Researcher: The target is the esterase Rv1847/MT1895: MGGLAAAASAAGIVNGGVYCTIIETLASVGGGVWFGDRGHVVGVNNNTDFLRAVREGSLRGVATPIHQGRSQQLWQVQITDEQDRLVARGQVRLQNLTADGAAKA

The starting antibody Fv, with each chain numbered sequentially, is: VH: QVHLQQSGAELLRPGTSVKMSCKASGYTFTFYYIGWTKQRPGHGLEWIGDIFSALDWINYNEKFKGKATLTADKSSSTAYMQFSSLTSEDSAIYYCARMDYPEGFFNLPAYWGQGTSVTVSS VL: DIILTQDELSNPVTSGESVSISCRSSKSLLYNDGNSNLNWFLQRPGQSPQLLIYLASKRFSGVSDRFSGSGSGTDFTLEISRVKAEDVGVYYCQQHRGATSTFGGGTKLEIK

Folding the sequences together gives this model.
Amino acid sequence: MGGLAAAASAAGIVNGGVYCTIIETLASVGGGVWFGDRGHVVGVNNNTDFLRAVREGSLRGVATPIHQGRSQQLWQVQITDEQDRLVARGQVRLQNLTADGAAKA
Amino acid sequence: QVHLQQSGAELLRPGTSVKMSCKASGYTFTFYYIGWTKQRPGHGLEWIGDIFSALDWINYNEKFKGKATLTADKSSSTAYMQFSSLTSEDSAIYYCARMDYPEGFFNLPAYWGQGTSVTVSS
Amino acid sequence: DIILTQDELSNPVTSGESVSISCRSSKSLLYNDGNSNLNWFLQRPGQSPQLLIYLASKRFSGVSDRFSGSGSGTDFTLEISRVKAEDVGVYYCQQHRGATSTFGGGTKLEIK
Repeated sequence: MGGLAAAASAAGIVNGGVYCTIIETLASVGGGVWFGDRGHVVGVNNNTDFLRAVREGSLRGVATPIHQGRSQQLWQVQITDEQDRLVARGQVRLQNLTADGAAKA
Repeated sequence: QVHLQQSGAELLRPGTSVKMSCKASGYTFTFYYIGWTKQRPGHGLEWIGDIFSALDWINYNEKFKGKATLTADKSSSTAYMQFSSLTSEDSAIYYCARMDYPEGFFNLPAYWGQGTSVTVSS
Repeated sequence: DIILTQDELSNPVTSGESVSISCRSSKSLLYNDGNSNLNWFLQRPGQSPQLLIYLASKRFSGVSDRFSGSGSGTDFTLEISRVKAEDVGVYYCQQHRGATSTFGGGTKLEIK
């Protein structure tokens, strides 16, 4: 069980809403892969801190699981710049939803 | 089963462009990068770049910036690569691959398409 | 850029024997967790590359235990025991550090 790392170039000033979207997406992908063919996951809480302004250069996001339970997961995501400085971080709680729903009910 | 189906062979004139496709099935397309690799006879394998469609994040080998353009259509689970200003140096087989992360990093081209042969006539 | 160098095999290999293929990196591929991000592929004639080994030593699902990888940091080896006709092809090492990836030049394996 490992985290998820992704990288991309930033262009222009990145607002806080963009970080929330990035963090939600990385956590949801990490959690969805872990949950596998059992179903899918949806975000139920996102708490994101914006720590440093970035204008240009690359961003790197790393999502790591804090908790992966039967019903829910908690993920931490850290976004860093090219100097490995923390730019944003967040925690995302995911709800596990069984495939088709009907098979579990 | 994970499957990547690439578009058919292309015969093109110098100075034109080409857009090739890689249709994914058997998994959630947005959960993985799709990477692209060039193979010319005698030159081995050369990474071009990759795309993570969940965020539209794209990484390029510096050699191919301005030459290659990576895109994806989430609704059809298809990745695309376009080459511009074709020369004979672009004659090659081009592969797409799903970039797996069994240890938590997108770095492992584990499942490959069958390749698209591009021939640029001189 | 990280350069991966692979040596050529000097002679075709006798079926049933073992062979070692080397890969050397211009920069360390070691991560903080002790893993080295070096992968091995086989490309058989006319086929797409096939993943054999990831993280220097881990066999990918479905790969024969005749293939083993070793090494750390900058020096890596792929060993193929009891070489068979199906092992003929070109072996590539590959690394992905940060946002970029490179392949070695390839090592051709032939059987006499």

Modeller: All structures and outcomes here are computed predictions, not measurements.

Researcher: Is H:T30M/H:F52I/H:F106Q predicted to make the binder stick better?

Modeller: No, predicted binding is far worse, with no reliable pose. Heavy-chain H:F52 rests against the target's helical V29, which H:T30 only grazes, while H:F106 covers target strand residues L4, A5 and A6. Removing both rings may cost nonpolar contact, but no single replacement can be blamed.

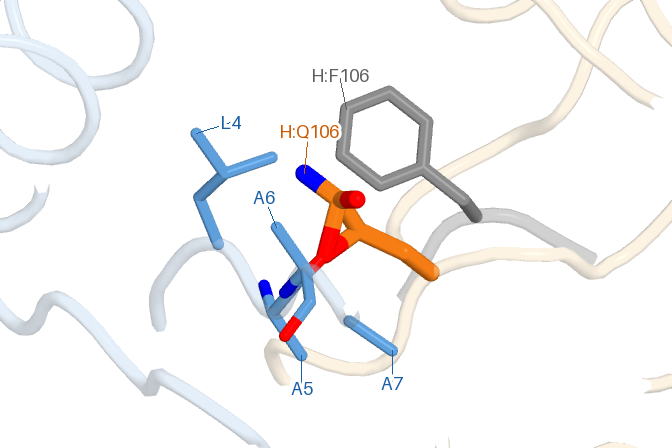
H:F106Q beside target L4 to A7, with the old side chain gray, the new one orange and the target blue. Throughout, dashed lines are the polar contacts of just the one model drawn; the text counts only contacts that most of the models share.

Researcher: Does H:L55Q/H:G104H make the starting design a weaker binder in the model?

Modeller: Yes, far weaker, and its placement is uncertain. H:L55 in CDR-H2 lies against target I22, T25 and L26, a largely nonpolar helix face that may suit glutamine poorly. Histidine also adds bulk where H:G104 skims target G3 to A5.

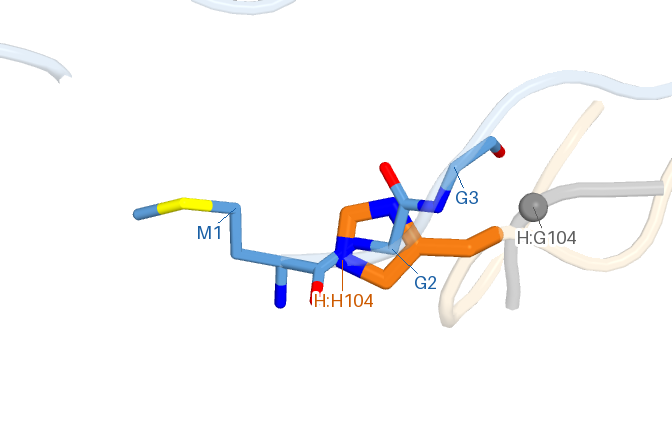
H:G104H near target M1, G2 and G3, with the variant laid onto the earlier pose.

Researcher: Does H:Y101I/H:P109D leave predicted affinity intact?

Modeller: It actually increases, making this variant the running best. In CDR-H3, H:Y101 contacts target L4 and V33, whereas isoleucine keeps only L4. Position H:109 has no lasting contact either way. The pose shifts, H:N59 gains a hydrogen bond to the target S9 backbone, and light-chain L:A99 meets target A8. The benefit may come from this reseating along the strand.

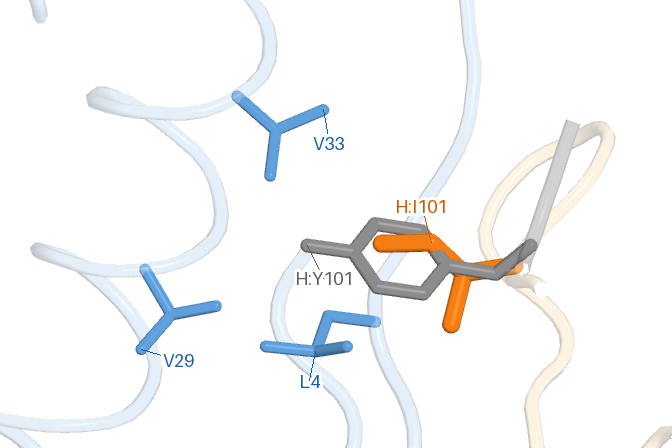
H:Y101I with target L4, V29 and V33.

Researcher: Would H:E103T be expected to improve binding?

Modeller: No, predicted binding stays roughly where it was, so the running best stands. Glutamate only brushes target G2 and G3, and threonine makes no persistent contact, suggesting this side chain contributes little.

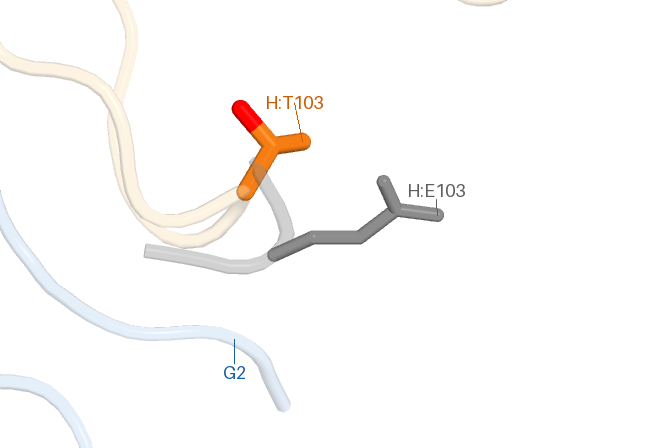
H:E103T near target G2.

Researcher: Does H:P102Y/H:F106G/L:N37Q weaken modelled binding?

Modeller: No, it strengthens it, and all three carry forward. H:Y102 grazes target G3 and L:Q37 grazes target R60, where their predecessors have no regular contact. H:G106 gives up phenylalanine's packing against target A5 and A6, coming only lightly against A5 and R60. These contacts don't explain the gain, though swapping out proline and adding glycine could let CDR-H3 settle differently.

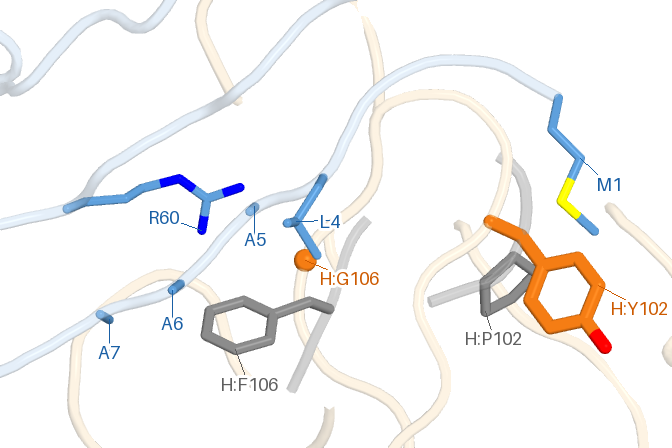
H:F106G/H:P102Y with target M1, L4 to A7 and R60.

Researcher: Is affinity predicted to survive H:W57P/H:G104S/H:G106V?

Modeller: No, predicted affinity drops sharply, and no dependable pose emerges. H:W57 spans target strand residues A6 to A8 and helical I22, a reach proline cannot match. Both glycines sit at the interface's edge, where side chains might restrict the loop.

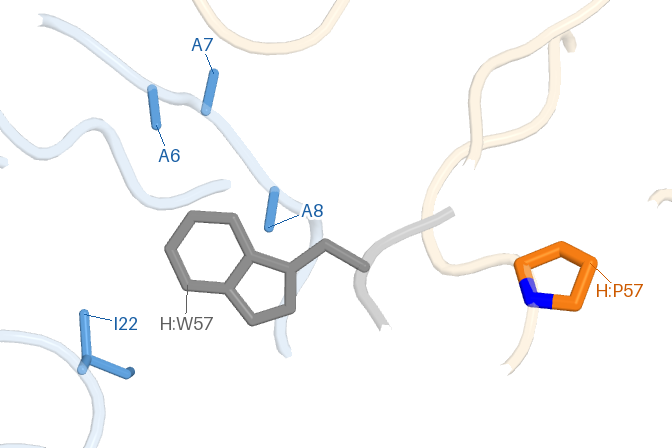
H:W57P with target A6, A7, A8 and I22, the variant laid onto the earlier pose.

Researcher: Should L:Y31R make the binder stick better?

Modeller: Yes, predicted binding improves, giving a new running best. The CDR-L1 tyrosine leans on target R60 and hydrogen-bonds to T80. Arginine still leans on R60 but forms a salt bridge with target D84, while L:R97 gains a hydrogen bond to the target E82 backbone. Engaging this acidic loop apparently outweighs the nearby positive charge of R60.

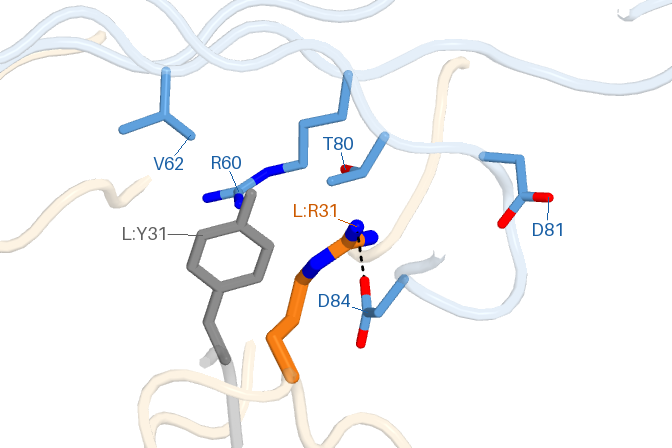
L:Y31R among target R60, V62, T80, D81 and D84.

Researcher: Is H:L55Y/H:Y102Q expected to give a weaker binder?

Modeller: Yes, a much weaker one, with no trustworthy pose. In the running best, H:L55 contacts target T21, I22 and T25, and H:Y102 now nestles against target L4, V29 and V33. Tyrosine may crowd the helix, or glutamine may cover that hydrophobic patch poorly.

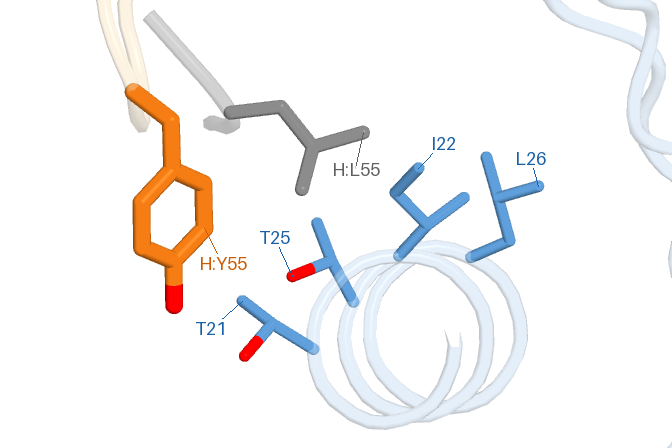
H:L55Y beside target T21, I22, T25 and L26.

Researcher: Does modelled affinity hold with H:F31S/H:Y33R/L:A99T?

Modeller: No, it falls steeply. In CDR-H1, H:F31 covers target V29, G32 and V33, while serine merely skims the valines. H:R33 keeps tyrosine's hydrogen bond to the target A7 backbone but loses its packing against A6. L:T99 retains target A7 but not A8. The pose shifts, separating H:L55 from target T21 and H:F105 from R60 and T64. Lost nonpolar coverage is a plausible cause.

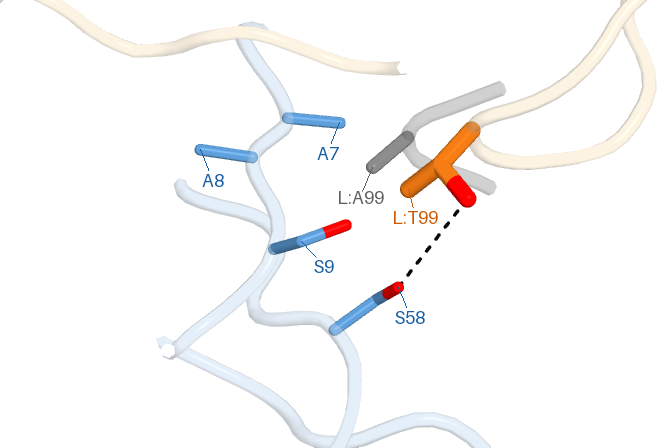
L:A99T beside target A7, A8, S9 and S58.

Researcher: Do the predictions show tighter binding with H:F31Y/H:N107L/L:N32S?

Modeller: Yes, predicted binding improves, and this becomes the running best. H:Y31 covers the same helix residues as phenylalanine. H:L107 sits against target A5, which asparagine scarcely reaches, and L:S32 preserves the packing and backbone hydrogen bond with target D84. H:L55 also regains target L26. The added hydrophobic contact may help, though the replacements aren't separated.

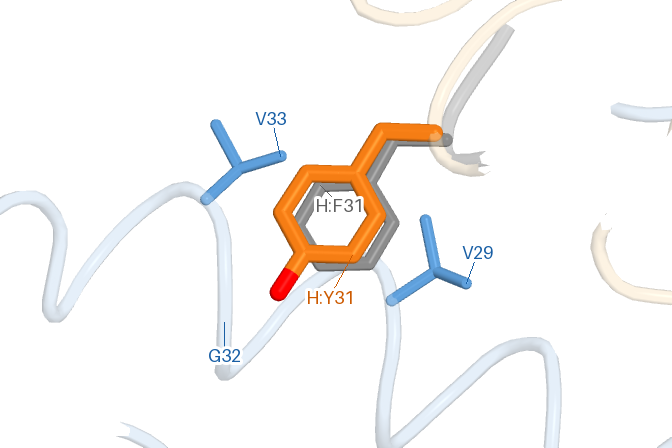
H:F31Y against target V29, G32 and V33.

Researcher: Would H:Y31F/H:I101Y/L:R31Y weaken predicted binding?

Modeller: Yes, greatly. These reversions leave the contacts at H:31 unchanged. H:Y101 touches target L4 and A5 but lacks the backbone-to-backbone hydrogen bond H:I101 now makes with A5. L:Y31 lies against target R60 and D84, without arginine's salt bridge or its hydrogen bond to the D81 backbone. H:Y102 also loses target L4 and V29, and H:L55 loses L26, so the damage seems widespread.

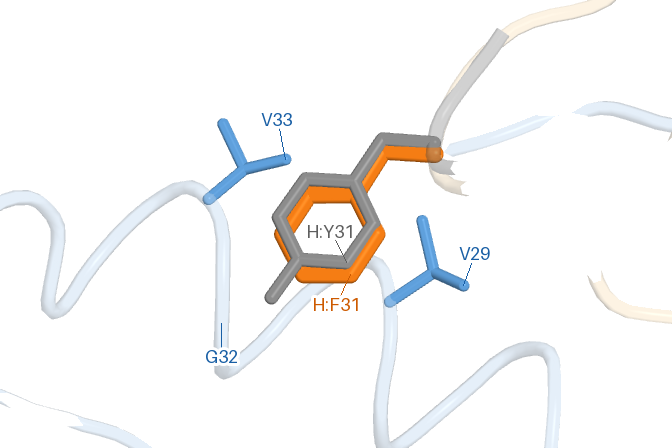
H:Y31F against target V29, G32 and V33.

Researcher: Does H:Y31L/H:F105V/H:L107M preserve computed affinity?

Modeller: No, it drops a long way, and the pose is unresolved. H:F105 bridges target G3, L4 and A5 to V62 and T64, and its backbone hydrogen-bonds to R60. Valine is probably too short for that span. The variant also removes the H:31 ring from the helix and alters the H:107 side chain against target A5, so the cause is uncertain.

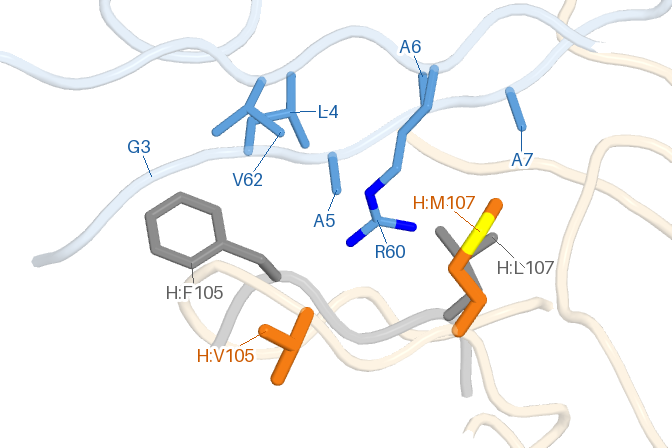
H:F105V/H:L107M with target G3 to A7, R60 and V62.

Researcher: Is binding predicted to improve with H:F105Y/L:R31K/L:D33R?

Modeller: No, the prediction is far worse. The pose shifts and H:Y105 has no sustained contact, perhaps because its hydroxyl fits poorly there. L:K31 keeps the salt bridge to target D84 but loses R60 and D81, while the faint contact at L:33 moves from target R60 to T64. Hydrogen bonds from H:N59 to target S9 and L:S32 to D84 disappear, as does H:L107's contact with A5.

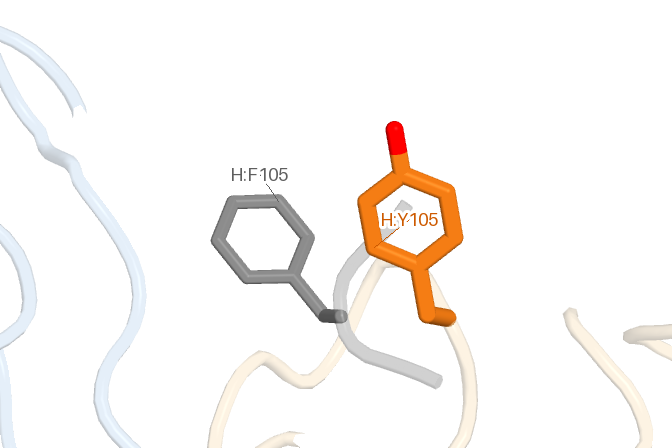
H:F105Y with the old binder laid onto the new pose, and no target residue close enough to draw.

Researcher: Does H:Y31V/L:R31H make a weaker binder in the model?

Modeller: Yes, far weaker, in a different pose. H:V31 keeps target V29 and V33 but misses G32. L:H31 hydrogen-bonds to target Q78 instead of engaging R60, D81 and D84. Being shorter and mostly uncharged, histidine probably substitutes poorly for arginine, though the lost ring at H:31 may matter too.

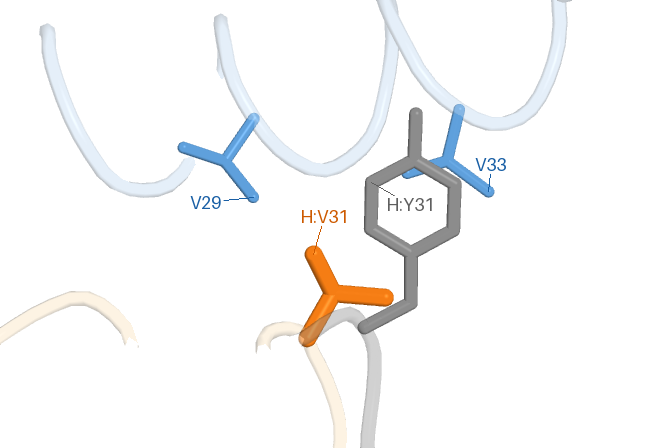
H:Y31V near target V29 and V33, with the old binder laid onto the new pose.

Researcher: Is predicted affinity intact after H:L55A/H:L107E?

Modeller: No, it declines heavily, leaving no convincing pose. Alanine likely cannot fill leucine's place against target I22, T25 and L26, and glutamate brings a charge to the nonpolar contact with target A5.

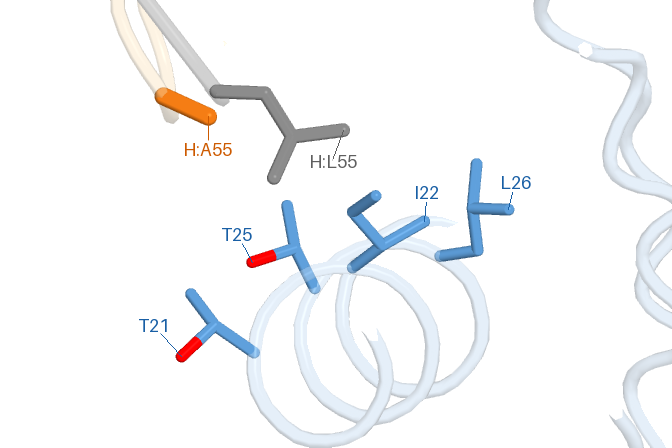
H:L55A beside target T21, I22, T25 and L26.

Researcher: Which design is best overall?

Modeller: The one carrying H:F31Y/H:Y101I/H:P102Y/H:F106G/H:N107L/H:P109D and L:Y31R/L:N32S/L:N37Q, predicted to bind far better than the start, with a confident interface: VH: QVHLQQSGAELLRPGTSVKMSCKASGYTFTYYYIGWTKQRPGHGLEWIGDIFSALDWINYNEKFKGKATLTADKSSSTAYMQFSSLTSEDSAIYYCARMDIYEGFGLLDAYWGQGTSVTVSS VL: DIILTQDELSNPVTSGESVSISCRSSKSLLRSDGNSQLNWFLQRPGQSPQLLIYLASKRFSGVSDRFSGSGSGTDFTLEISRVKAEDVGVYYCQQHRGATSTFGGGTKLEIK

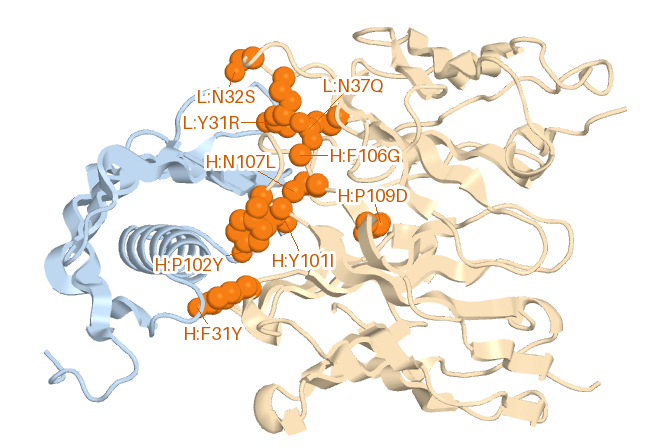
The final complex, target pale blue and binder pale orange, with side chains that differ from the start as orange spheres.

Researcher: What does this target want from a binder?

Modeller: The predictions favor hydrophobic coverage of its helix and neighbouring strand: aromatic rings at H:31 and H:102 around target V29 and V33, leucine at H:55 against I22 to L26, and tryptophan at H:57 linking helix and strand. H:I101, H:F105 and H:L107 cover target L4 and A5. Along that alanine-rich strand, hydrogen bonds go to the backbone, from H:Y33, H:N59 and H:I101.

At the target's D81 to D84 loop, they favor arginine at L:31, the only improvement isolated to one replacement, supported by L:S32 and L:R97. They disfavor variants that shrink the main hydrophobic side chains, make them polar or charged, or put tyrosine at H:55 or H:105, although those changes all come in combinations.